# Substitutions in an antibody Fv against a PC4 domain protein

The target was the transcriptional coactivator p15 (PC4) C-terminal domain-containing protein from Anaerovorax sp. IOR16.

Target sequence: MSGREREKDRDREITFEVEEHLGIIGTSPTGWKKELNMVAWNGTPAKYDIRDWDEDHSHMSRGVTMNKDEVKSLSEILNGLQLQ

Starting Fv: VH: QVQLVQSGAEVKKPGASVKVSCKASGYTDDSGPVSWVRQAPGQGIEWMGWINEEIDRTNYAQKVQGRVTMTTDRSTSTAYMDLRSLRSDDTAVYYCARRFSVYDYSSGRGRYLQVWGQGTTVTVSS VL: DVVMTQSPLSLPVTLGQPASISCRSSQSLVNRYGQTKFNWFQQRPGQSPRRLIYKVSNRDSGVPDRFSGSGSGTDFTLKISRVEAEDVGFYYCMQDLDGPYTFGGGTKVEIK

All structures, and every judgement of whether a substitution raised, lowered or preserved binding, were computed rather than measured.

## CDR-L1 and the heavy-chain loops

Against the parent, initially the starting Fv, the H:E54F/H:S101I/L:Y33T variant lost heavily on predicted affinity. (H: and L: mark the heavy and light chains, target residues have no prefix, and each chain is numbered sequentially.)

In the parent, L:Y33 lay against V18, W53 and H57 and hydrogen-bonded to H21, E35 and N37. The H:E54 backbone bonded to Y48, and H:S101 to the G43 backbone. The variant could not be placed reliably. Threonine is probably too short to replace the tyrosine, but any of the substitutions could have contributed.

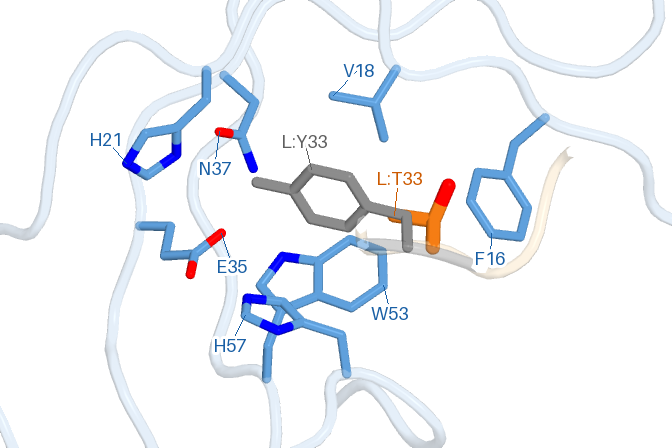
L:Y33T laid onto the parent's pose, with the old side chain gray, the new one orange, and target residues including H21, E35 and W53 blue. Here and below, any dashes link polar atoms that lie close in one sampled model; some don't hold up in repeat predictions, and the text doesn't count them.

Under H:S101T/L:Y33M/L:Q35F, predicted binding was far worse. No dependable complex emerged. Methionine is hydrophobic but lacks tyrosine's ring and hydroxyl, while phenylalanine cannot make the hydrogen bonds from L:Q35 to the backbone of F16 and V18. Losing these polar groups was a plausible cause, although their effects were not separated.

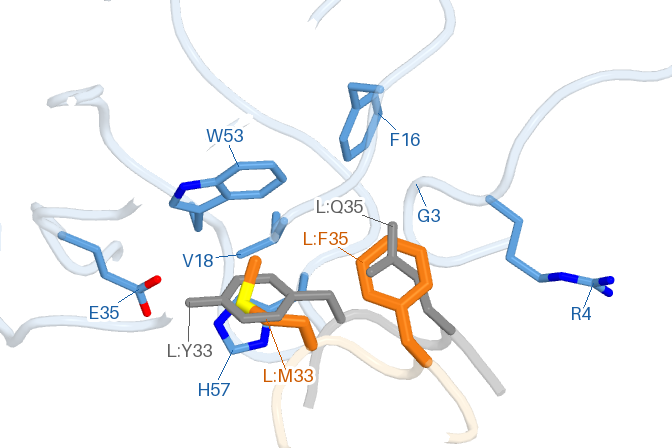
L:Y33M and L:Q35F, shown with F16, V18, E35, W53 and H57.

The H:R99Y form was predicted to perform far worse than the parent. This CDR-H3 arginine had formed salt bridges with E17 and E19, neighbours on one face of a target strand. With tyrosine there, the binding mode became uncertain. As the only substitution, it suggested that this acidic patch needs a positive partner.

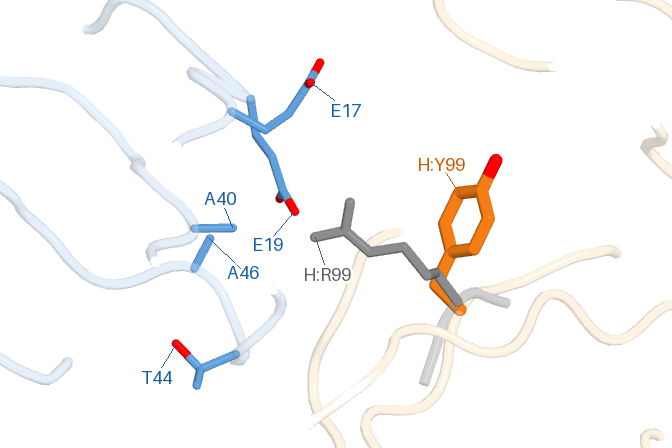
H:R99Y, shown with E17, E19, A40 and T44.

The H:I55K/H:Y105Q/L:Y33N variant fell far behind the parent on computed affinity. H:I55 of CDR-H2 had nestled among E20, L22, M38 and Y48, whereas H:Y105 of CDR-H3 had no lasting contact. The variant gave no trustworthy pose. A charge in that largely nonpolar patch and the loss of the L:Y33 ring were both likely liabilities.

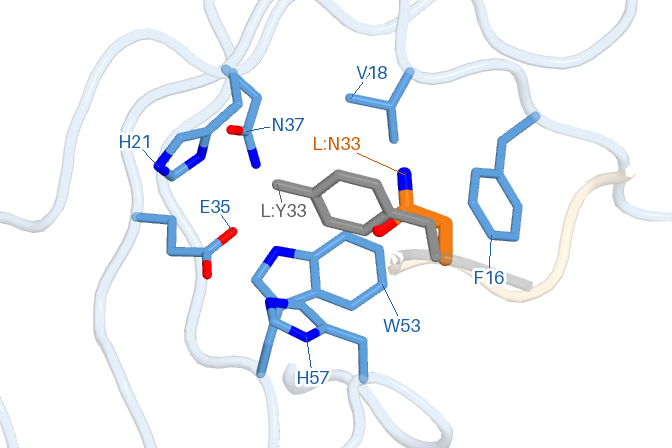
L:Y33N superposed on the parent's pose, with V18, H21, E35, N37 and W53.

## Around the G43 loop and the F16 strand

With H:S101T/H:Y105W/H:G110P, all in CDR-H3, modelled binding was worse. H:T101 kept the hydrogen bond to the G43 backbone and the contact with P45, but no longer rested on T44. H:W105, like the tyrosine, found no steady partner. H:P110 only grazed N42 and G43, as glycine had, along with T44. The lost packing or proline's backbone restriction may have been responsible.

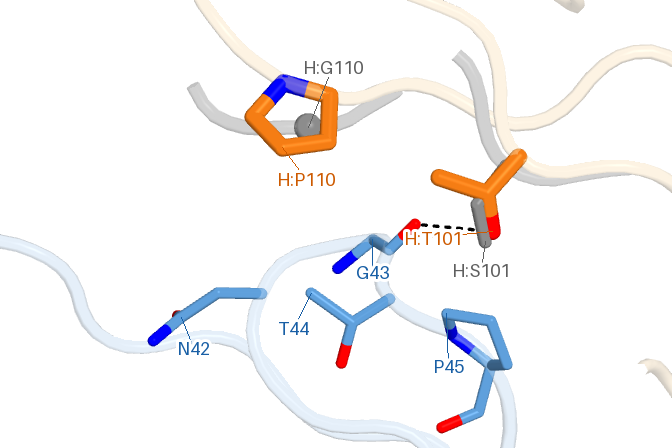
H:S101T and H:G110P, shown with N42, G43, T44 and P45.

The H:D30E/H:G110N/L:Y33K form fared far worse than the parent in the predictions. H:D30 of CDR-H1 had leaned on P45, but the new contacts could not be assigned. Suspicion again fell on L:33, where lysine might pair with E35 but offers no flat ring to V18, W53 and H57. The heavy-chain substitutions prevented a firm attribution.

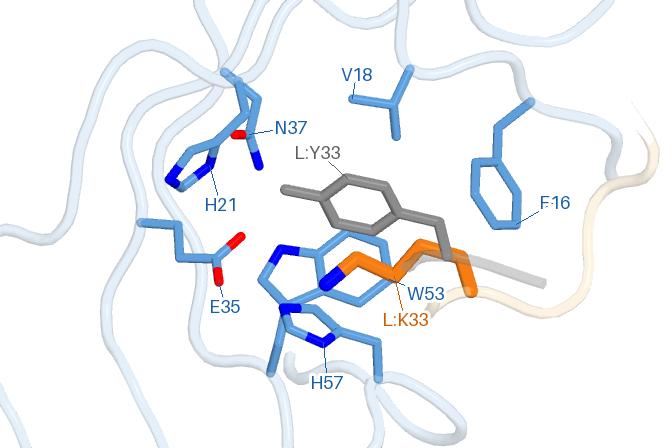
L:Y33K overlaid on the parent's pose, with V18, E35, W53 and H57.

Against the parent, H:G108D/H:R109P/L:Q35D lost on predicted affinity. L:D35 gave up glutamine's bonds to the target backbone and brought a negative charge close to E17, a likely source of repulsion. In CDR-H3, H:108 still had no stable contact, and H:109 went from brushing E13 to brushing T15 and N42.

Neighbouring contacts changed too. H:Y112 lost its hold on G43 and T44, while H:Y103 settled against T44. L:K55 exchanged its bond to the F16 backbone for a salt bridge with E17. The gains evidently did not compensate.

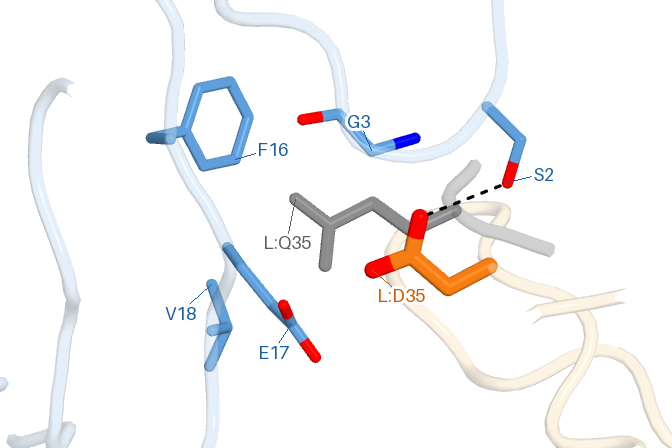
L:Q35D, shown with F16, E17 and V18.

## The M38 patch, T44 and H21

Under H:I55N, computed binding was far worse. Isoleucine had fitted against E20, L22, M38 and Y48, and without it no convincing pose was found. Asparagine is similar in size but polar, so this position appeared to need a hydrophobic side chain. The earlier variant carrying H:I55K was consistent with that reading.

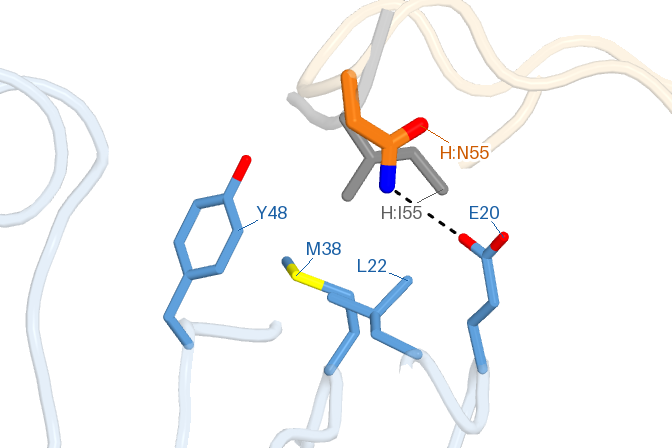
H:I55N, shown with E20, L22, M38 and Y48.

The H:Y112T form was expected to bind far less well than the parent. The CDR-H3 tyrosine had covered G43 and hydrogen-bonded to the T44 backbone, whereas threonine made no persistent contact. The pose shifted, and H:R99 lost its salt bridge with E17 and L:Q35 its packing against F16. The long aromatic side chain thus seemed to help orient the whole Fv.

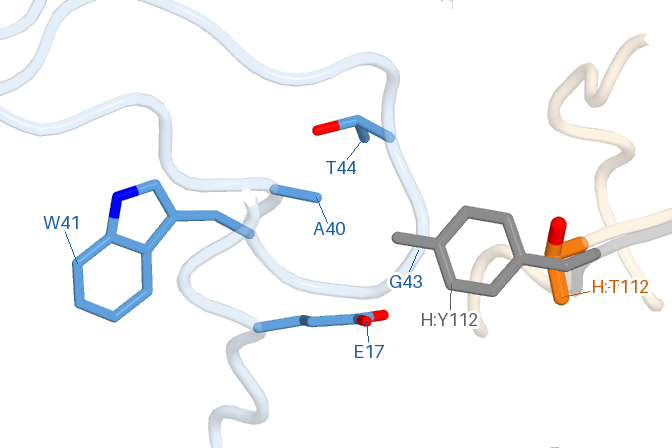
H:Y112T, shown with E17, G43 and T44.

The L:R32I variant roughly tied with the parent on predicted affinity and was not kept. This CDR-L1 arginine had touched both H21 and H57 and hydrogen-bonded to H21. Isoleucine retained only the H57 contact. The interaction with H21 apparently added little, as can happen when water competes for a hydrogen bond.

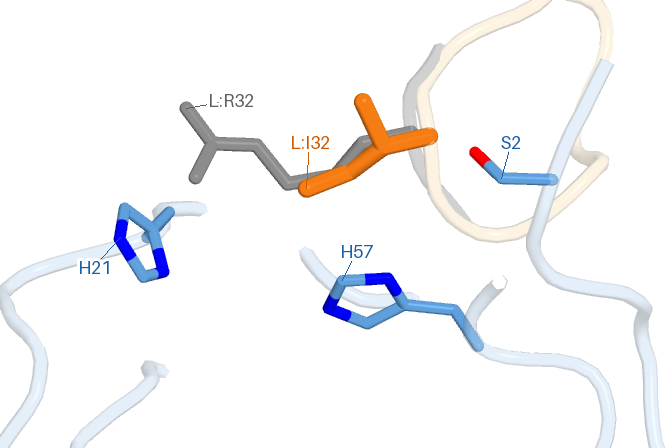
L:R32I, shown with H21 and H57.

With H:E54D/H:R99I/H:Y105R, predicted binding dropped sharply. The complex was too uncertain to show whether the H:54 backbone still bonded to Y48. Isoleucine cannot form the salt bridges of H:R99 with E17 and E19, the likeliest explanation given H:R99Y. An arginine at the previously unengaged H:105 did not rescue the variant, suggesting that the location of the charge mattered.

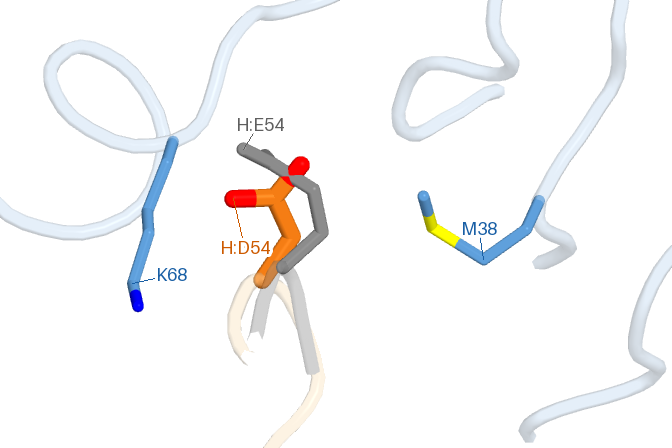
H:E54D, shown with M38 and K68.

## CDR-H3 with CDR-H1 and CDR-L1

The H:G110Y form was predicted to perform better than the parent and became the new parent. Glycine had only skimmed N42 and G43, whereas tyrosine packed against G43 and T44. The gain probably came from covering more of this target loop, where G43 has no side chain to obstruct a close approach. Proline and asparagine at H:110 had been tried only alongside other substitutions.

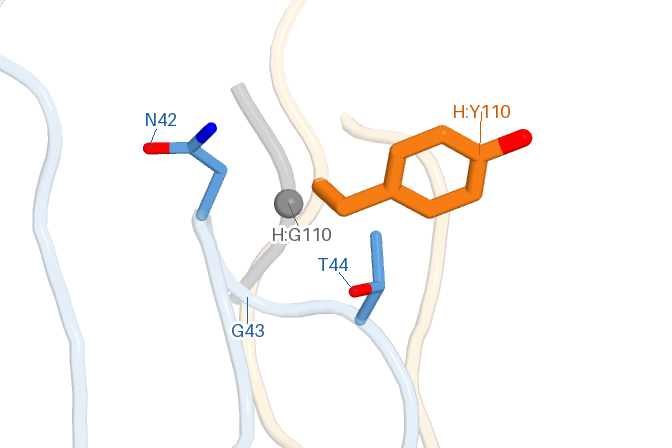
H:G110Y, shown with N42, G43 and T44.

Against that parent, H:P33K/H:Y110M/L:N31D won on computed affinity, and all three substitutions were carried forward. In CDR-H1, H:P33 had rested on E19, while H:K33 formed a salt bridge with E20. H:M110 kept the packing on G43 but not on T44. In CDR-L1, L:31 went from a glancing contact with V18 to no steady contact.

Elsewhere, L:Q35 gained packing against V18 but lost its bond to the F16 backbone, H:D30 left P45, and the salt bridge between L:K37 and E17 disappeared. The new pairing with E20 was a plausible source of the net gain, but no variant isolated it.

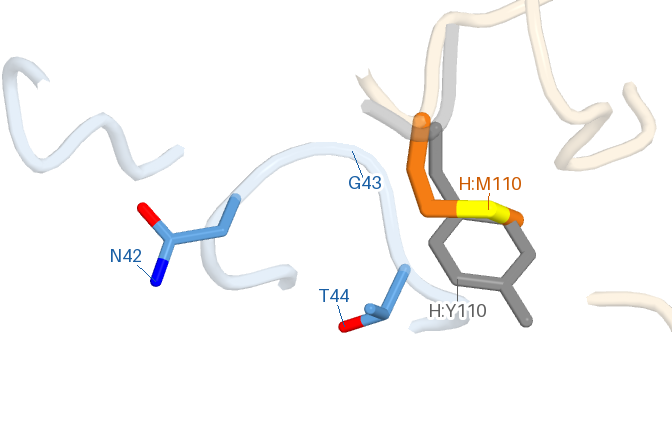
H:Y110M, shown with N42, G43 and T44.

Under L:Y33K alone, modelled binding was far worse. The parent's tyrosine had packed among V18, H21, W53 and H57 while hydrogen-bonding to H21, E35 and N37. The lysine variant had no well-defined pose. Replacing this residue was therefore enough for a large predicted loss, supporting the inference that its removal had also hurt the earlier combined variants.

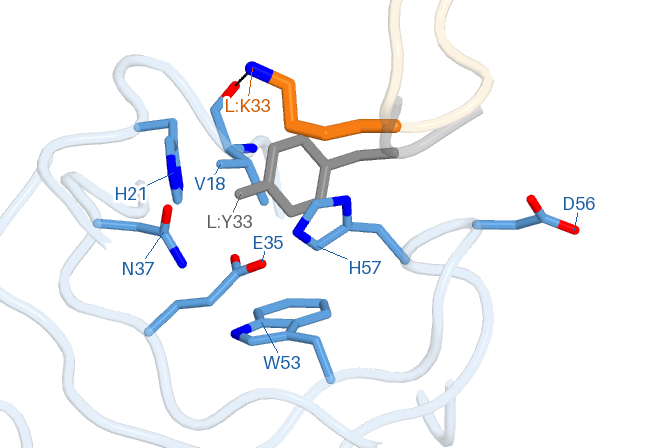
L:Y33K, shown with V18, H21, E35, N37, W53 and H57.

The H:G108A form performed about on a par with the parent in the predictions and was not adopted. Neither glycine nor alanine engaged the target steadily, so a methyl group at this CDR-H3 position appeared to make little difference.

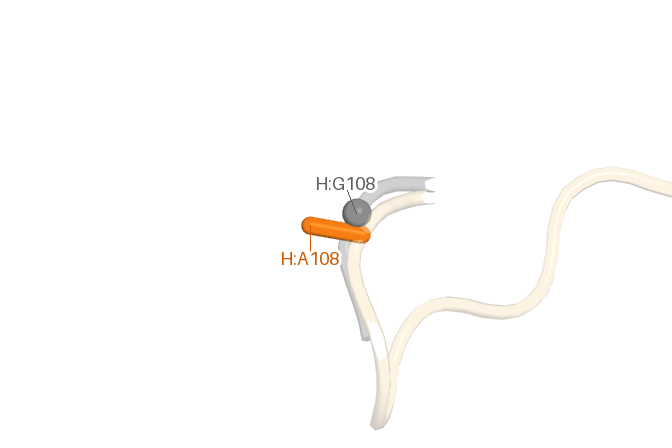
H:G108A, with no target residue near enough to be drawn.

## The interface as a whole

The best design carried H:P33K/H:G110M/L:N31D relative to the starting Fv. It was predicted to bind far better than the start, with a confidently modelled interface.

Final Fv: VH: QVQLVQSGAEVKKPGASVKVSCKASGYTDDSGKVSWVRQAPGQGIEWMGWINEEIDRTNYAQKVQGRVTMTTDRSTSTAYMDLRSLRSDDTAVYYCARRFSVYDYSSGRMRYLQVWGQGTTVTVSS VL: DVVMTQSPLSLPVTLGQPASISCRSSQSLVDRYGQTKFNWFQQRPGQSPRRLIYKVSNRDSGVPDRFSGSGSGTDFTLKISRVEAEDVGFYYCMQDLDGPYTFGGGTKVEIK

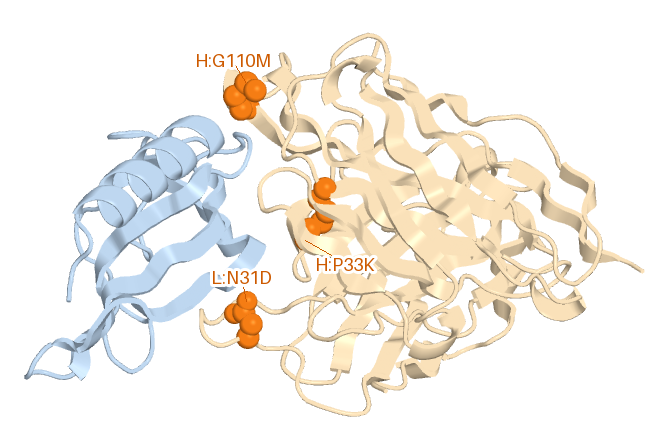
The final complex, with the target pale blue, the Fv pale orange, and the side chains that differ from the start as orange spheres.

The predictions favored positive side chains facing the target's acidic strand: arginine at H:99 for E17 and E19 and, less certainly, lysine at H:33 for E20. They also favored tyrosine at L:33 for combined packing and hydrogen bonding, hydrophobic isoleucine at H:55 against L22, M38 and Y48, and tyrosine at H:112 against G43 and T44. At H:110, a side chain able to pack on G43 was preferred, shown directly for tyrosine and only in combination for methionine. Glutamine at L:35 and serine at H:101, both bonded to the target backbone, looked worth keeping, although neither was changed alone.

L:R32I and H:G108A were tolerated without predicted benefit. The changes to avoid were neutralizing H:99, making H:55 polar, removing the ring at L:33 or H:112, and probably placing an acidic residue at L:35 beside E17.